The starting binder covered a varied stretch of shikimate kinase from Clostridium, where a patch of greasy side chains lay beside a polar pocket and a scattering of charged residues. The binder itself was a minibinder of 67 residues, folded into three helices. Every structure and binding effect I describe here was predicted by computer, and none is an experimental finding.

The target sequence: MLYVFMGPSCSGKSSTAKELKKLTDVQIYTGKDYLRMAKDESSAWGIFEEKLKEASSSKDLNSQSIVYIISEKKEISKLKLIDAITINFTADAEIIKSRFAQRMNGVLPKPVENMIEKQLTEWKDINAKLHVDTSNNNAKGIAQKVYDLALME

The starting binder: GAEELEIMDLIFQAAFATLYENNASQEAIEGLRKATKRFFSTVTDENLRARFDRMAKALFDLMASYQ

Backbone model:
Amino acid sequence: MLYVFMGPSCSGKSSTAKELKKLTDVQIYTGKDYLRMAKDESSAWGIFEEKLKEASSSKDLNSQSIVYIISEKKEISKLKLIDAITINFTADAEIIKSRFAQRMNGVLPKPVENMIEKQLTEWKDINAKLHVDTSNNNAKGIAQKVYDLALME
Amino acid sequence: GAEELEIMDLIFQAAFATLYENNASQEAIEGLRKATKRFFSTVTDENLRARFDRMAKALFDLMASYQ
């Protein structure tokens, strides 16, 4: 099974992926993690894309399943021809900023604030099978919804 | 893990946007340096620390070239 978690950074994608891993056997990949698979980006993507396709074609939730976490909207174009359970994550801007600042002992640079706002705008109207707001929802509950959705596939 | 990689990517995206768009104030650059250093201090995995250290050094060198 292939899951694609998309949306702004610090919107709860990683926390939800960790909870989903407790429910079903998944490997978690984030952003450009795949660059480690080969010397050049094109070859690295080719190897990773085959893994994504294998996960997508499998109906066994506990074999070859992948969660691919994306925070850059431009990465969606690489996945156009790959069927996946797509989940769009969001949260209130101030909650995302607070999550970042808590990790940084209160440091929130203005450029990071601006990037958070930009990401929220870029992801606002994206199509996905499931849309989740993590402002008031815990990762465990959201992971259960994702798992239940995968069972219906 | 995945959370550390997302936060590092956010910091790099913010830094590149600042430098590329000529929005680099000295305060913005210093804030990004502080955030990178503080984030790096929270990473306990030795392999991730080595990766982030190399990426942070490259970012700081790029920022210095804009001063």

The binder's first helix made most of the contacts, reaching target K13 and S14 on the polar side and F100, V112 and M115 on the greasy side. Each candidate was built from the best design so far and compared with it.

We begin with E3D+I7L, which was, the way I see it, a non-event for predicted binding. Binder E3 had only grazed target S14 and K18, whereas the shorter aspartate hydrogen-bonded to S14 and formed salt bridges with K18 and R103. Leucine at position 7 lay against target F100 and R103, as isoleucine had. The extra polar contacts brought no net benefit, and the starting design stayed.

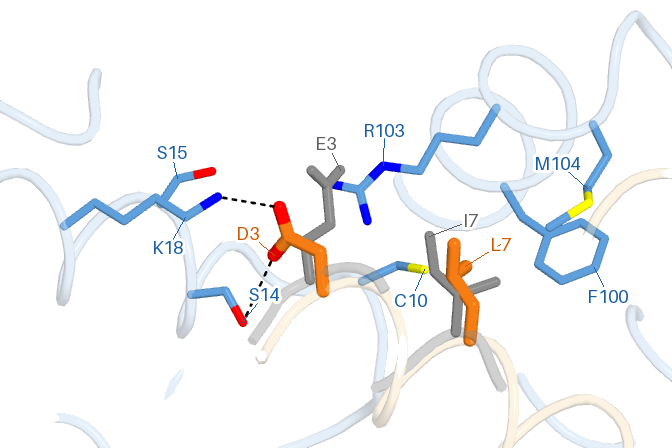
E3D+I7L near target S14, K18, F100 and R103, with old side chains in gray, new ones in orange and target residues in blue. Here and below, any dashes link polar atoms that lie close in one sampled model; the description keeps to bonds found in a majority of the models.

Carrying E6R+F39L, the binder was predicted to bind far worse and could not be placed reliably. Its E6 had paired with target K13 and hydrogen-bonded to S14 and S71, while its F39, on the second helix, had touched target M104. An arginine facing a lysine is a likely culprit, though the two substitutions were not separated.

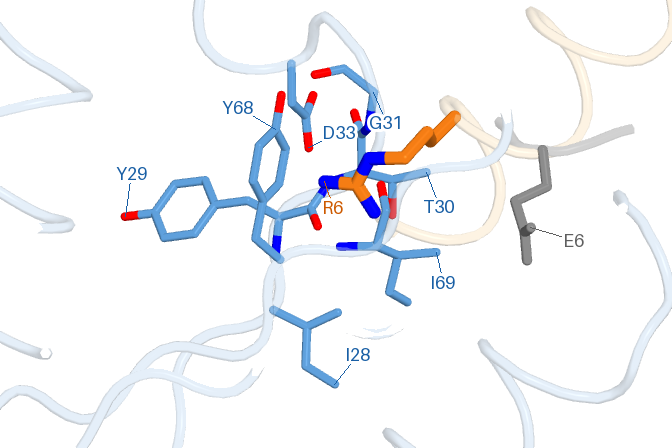
E6R laid onto the earlier pose, near target I28, T30, D33 and I69.

Binding was evaluated for E6Y, which helped in the model and gave a new best design. The tyrosine gave up the glutamate's polar bonds and rested against target S14 and T30, and the whole binder shifted. Its second helix lost contacts with target P109 and P111, while binder D9 gained a salt bridge to target K32, and binder T36 and F40 settled against that same lysine. I suspect the new pose mattered more than the ring itself.

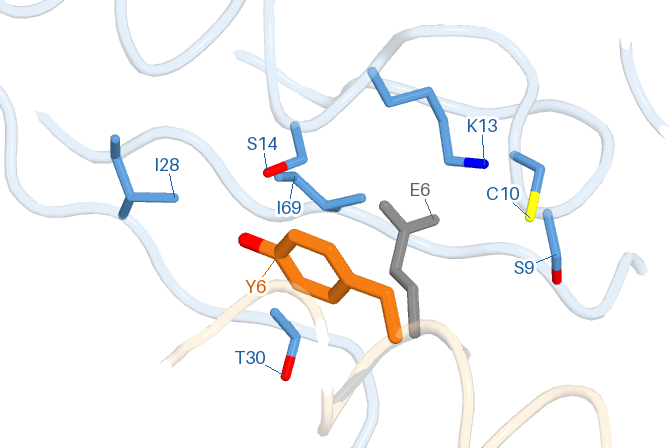
E6Y among target K13, S14, T30 and I69.

As I read the prediction, Q13M+A17N was a large loss for binding, leaving no dependable pose. Binder Q13 had lain against target E72 and M115 and hydrogen-bonded to Q119, while binder A17 had only brushed M115. Methionine cannot replace an amide's hydrogen bonding, which may explain the loss, although the asparagine could have contributed.

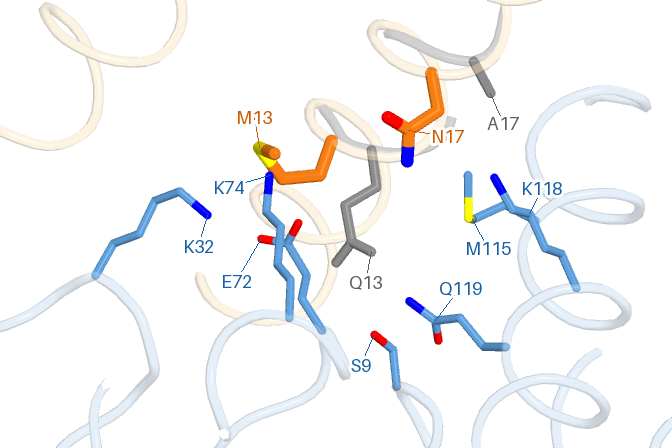
Q13M+A17N laid onto the earlier pose, near target E72, M115 and Q119.

With E4K+A14G, the binder was expected to bind much more weakly, and its position became uncertain. Binder E4 had formed a salt bridge with target R103, and binder A14 had nestled against target P111 and V112. Lysine reverses the charge, and glycine removes a methyl group and tends to loosen a helix, so either could have been responsible.

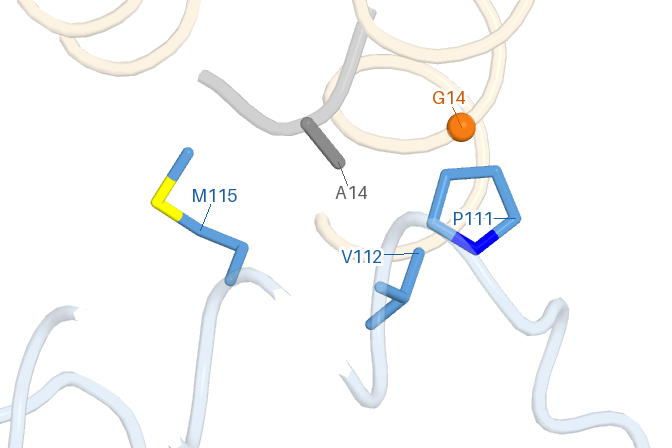
A14G laid onto the earlier pose, beside target P111, V112 and M115.

Binding was modelled for F52L, which hurt it badly and left no convincing complex. F52, on the binder's third helix, had touched target M104. Leucine is greasy too, but it may have lacked the reach or shape to support that contact in this design.

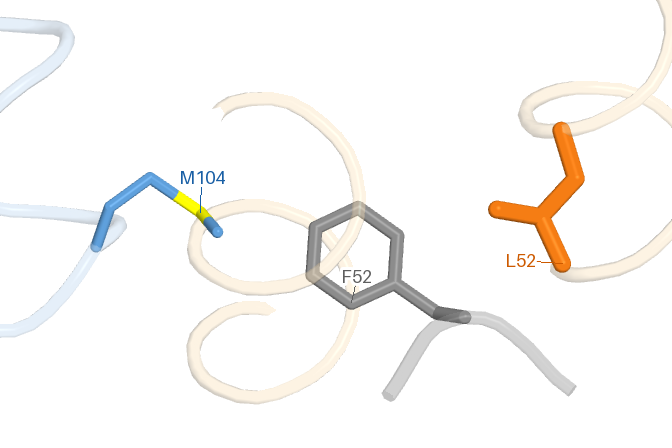
F52L laid onto the earlier pose, beside target M104.

To my eye, Q13I+M63R was a heavy loss for predicted binding, again without a trustworthy pose. Isoleucine removed the amide that had bonded to target Q119, and arginine put a charge where binder M63 had met the nonpolar ring of target P111. Both looked like poor matches, and I could not divide the blame.

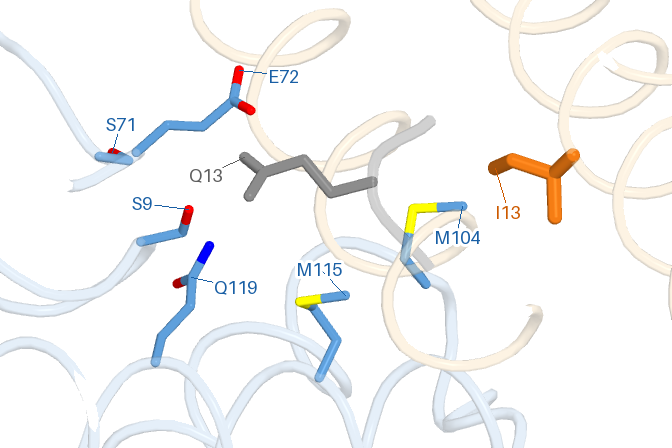
Q13I laid onto the earlier pose, near target E72, M115 and Q119.

Carrying F40E, the binder was predicted to bind far worse, with no settled placement. Its F40 had lain against target K32. You might expect a glutamate to suit a lysine, but much of a lysine is a hydrocarbon chain, and covering that chain was probably the ring's contribution.

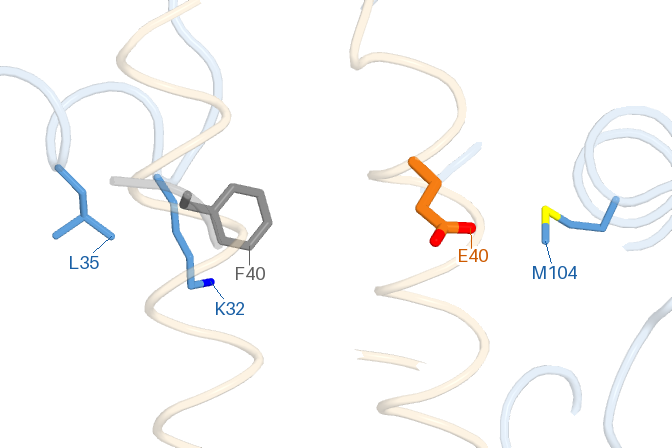
F40E laid onto the earlier pose, near target K32 and L35.

Binding was computed for E3Q+F60N, which hurt it severely and yielded no reliable arrangement. Binder E3 had only skimmed target S14 and R103, but binder F60 had sat among target F100, M104, V107 and P109. Putting a small polar residue into that greasy cluster seems the likelier cause, though it was not tested alone.

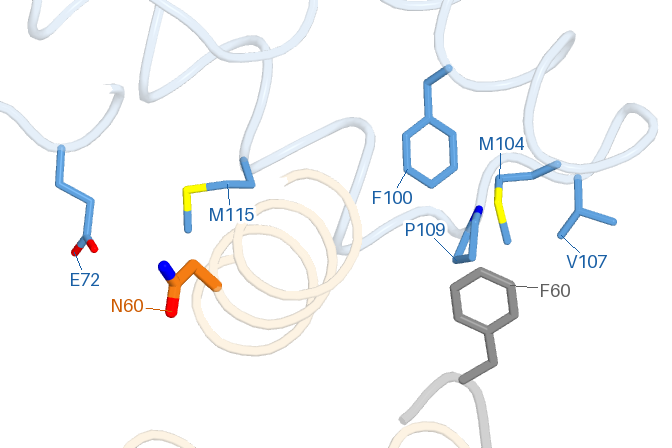
F60N laid onto the earlier pose, among target F100, M104, V107 and P109.

The way I see it, Q13L was a large predicted loss for binding, and the pose was again unresolved. This time the glutamine was replaced on its own. Leucine might have covered target M115, but it could not hydrogen-bond to Q119 or offer a polar face to E72. That reading also fitted the methionine and isoleucine candidates.

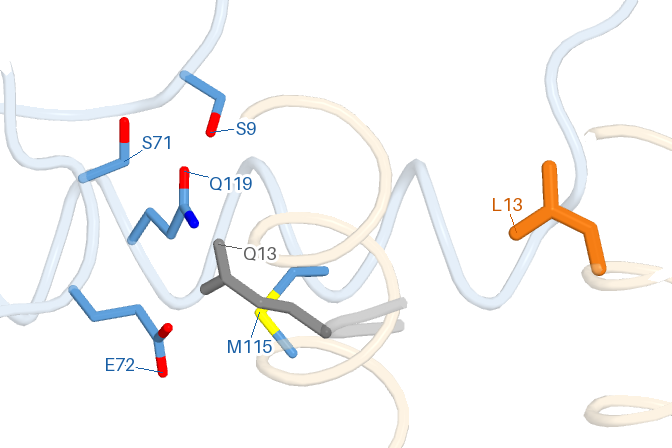
Q13L laid onto the earlier pose, near target E72, M115 and Q119.

With K37R+M63F, the binder was predicted to bind better, and both substitutions were carried forward. Binder K37 had hardly reached target L35 and E41, whereas arginine formed a salt bridge with E41. At position 63, phenylalanine extended methionine's contact with target P111 to P109 and V112, plausibly because a flat ring fits well against prolines. Binder E3 also bonded to target S14 and took over the R103 salt bridge from binder E4.

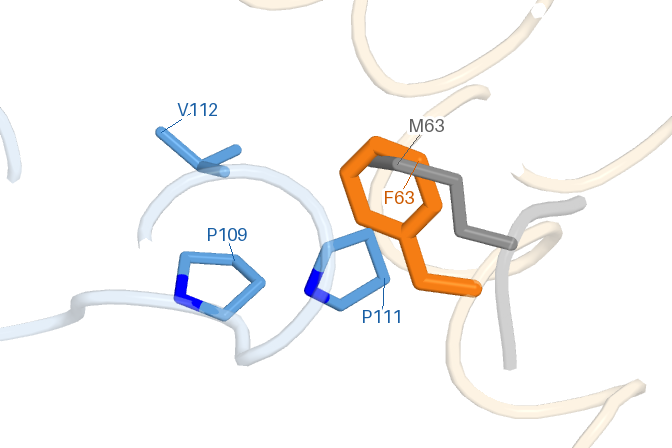
M63F against target P109, P111 and V112.

Binding was evaluated for the reversion Y6E, which hurt it greatly in the model. The tyrosine had by then been only grazing the target, and glutamate recovered its bonds to target K13, S14 and S71. But the binder shifted, regaining contacts with target P111 while its D9 and T36 lost hold of target K32. I infer that the local bonds did not make up for the changed pose.

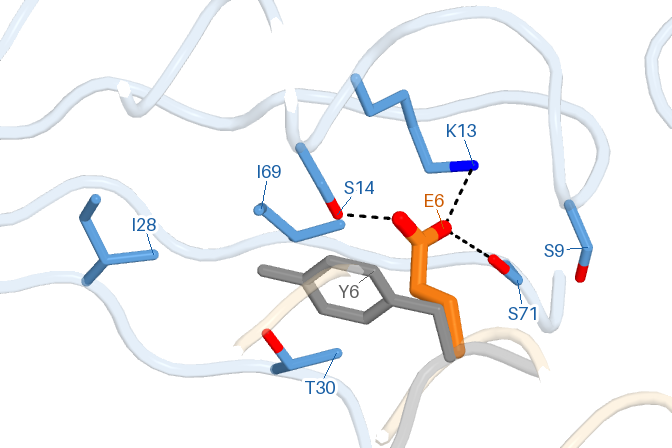
Y6E among target K13, S14, I69 and S71.

In my reading, T36E+R37K made no real difference to predicted binding, and it was not kept. Glutamate at binder position 36 preserved threonine's contact with target K32 and added a salt bridge, while lysine at 37 still paired with target E41. Binder E3 lost its hydrogen bond to target S14.

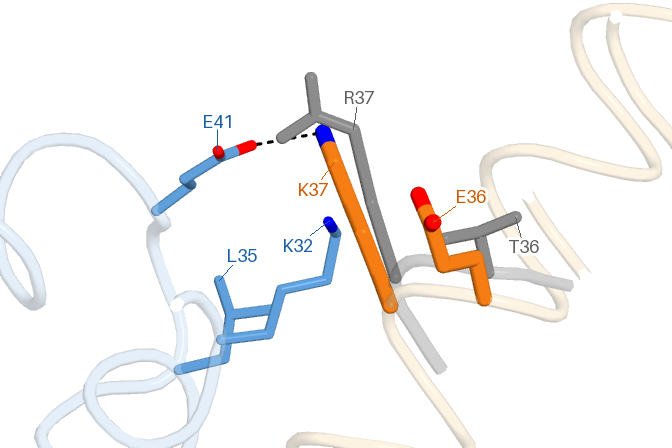
T36E+R37K near target K32, L35 and E41.

Carrying R37K alone, the binder was expected to bind like the best design so far, which kept its arginine. Either positive side chain could pair with target E41. Since this candidate undid half of K37R+M63F at no evident cost, it pointed to F63 as the main source of that earlier gain.

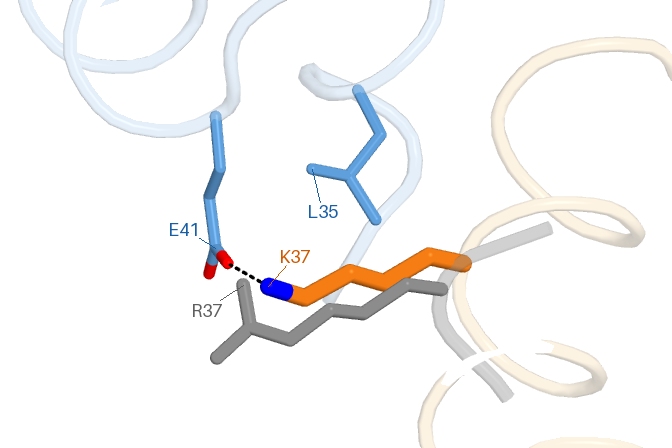
R37K beside target L35 and E41.

Binding was modelled for Y6E+T36E, which helped, and this became the best design so far. In place of the tyrosine's glancing contacts, binder E6 paired with target K13, hydrogen-bonded to S14 and touched I69. Binder E36 added its salt bridge to target K32, and this time D9 kept its own. Y6E alone had been costly and T36E had shown no benefit alongside tyrosine, so my inference is that E36 held the pose in which E6 could be useful.

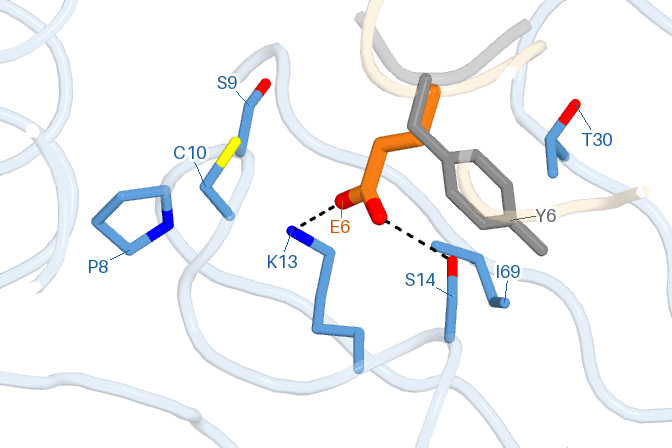
Y6E near target K13, S14, T30 and I69.

As I see it, A14L was a large loss for computed binding. Leucine kept alanine's contacts with target P111 and V112 and added M115. However, binder L10 lost target V112 and I116, and binder Q13 lost target M115, suggesting that the extra bulk pried its neighbours away.

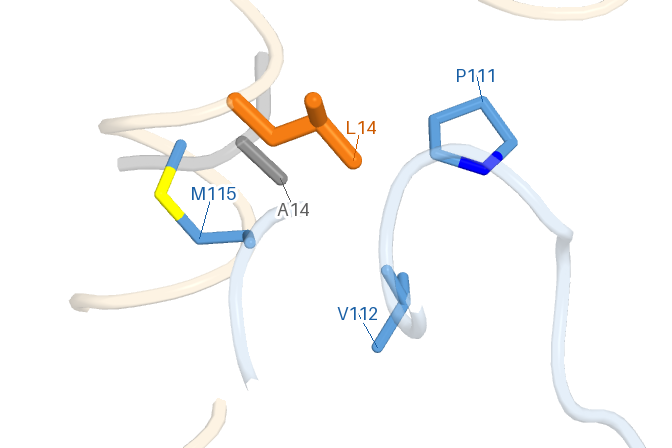
A14L against target P111, V112 and M115.

With L10Q+F52E, the binder was predicted to bind worse. Binder L10 had touched target S9, F100, V112, M115 and I116, whereas glutamine hydrogen-bonded to S9 and Q119 and abandoned the greasy residues. Glutamate at 52 scarcely reached target M104, although binder I7 and I11 now did. Lost hydrophobic contact probably explained the decline, but the contacts did not tell me why this pair was less damaging than F52L had been in an earlier design.

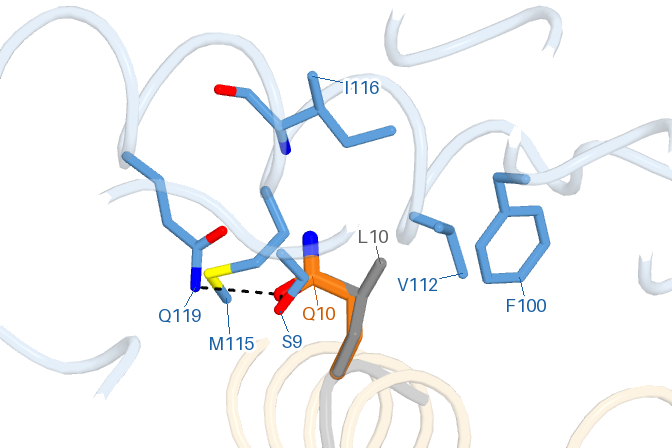
L10Q among target S9, F100, V112, M115, I116 and Q119.

The overall best was therefore the design reached with Y6E+T36E. It differed from the start by T36E+K37R+M63F, with position 6 back at glutamate. It was predicted to bind far better than the starting binder, and its interface was modelled with confidence.

Its sequence: GAEELEIMDLIFQAAFATLYENNASQEAIEGLRKAERRFFSTVTDENLRARFDRMAKALFDLFASYQ

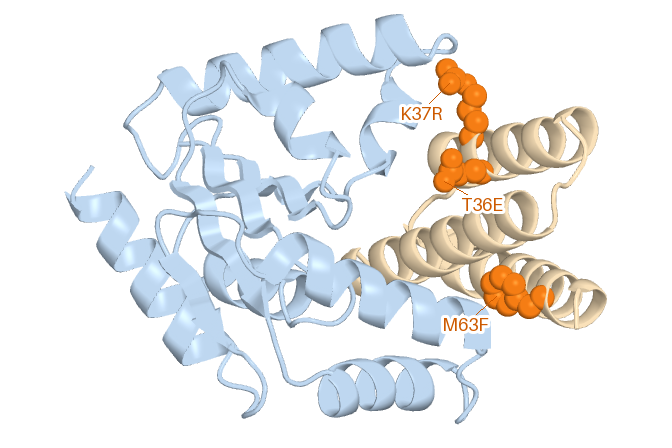
The final complex, with the target in pale blue, the binder in pale orange and the side chains that differ from the start as orange spheres.

So what did this target want from a binder? The predictions favored hydrophobic cover for the target's patch from F100 to I116, supplied by binder L10, F52, F60 and F63, with the evidence for L10 and F60 coming only from paired substitutions. They favored a small alanine at binder position 14 and a glutamine at 13, within reach of target Q119.

On the polar side, they favored surrounding target K32 with the acids D9 and E36 and the ring of F40. Glutamate at binder position 6 suited target K13 and S14 when that hold on K32 was kept, and either arginine or lysine at 37 served for target E41. They argued against greasy residues at 13, bulk at 14, an acid at 40, leucine at 52 and polar side chains in the hydrophobic patch. Above all, a new salt bridge was no guarantee of better predicted binding, and each had to be judged together with the pose of the whole binder.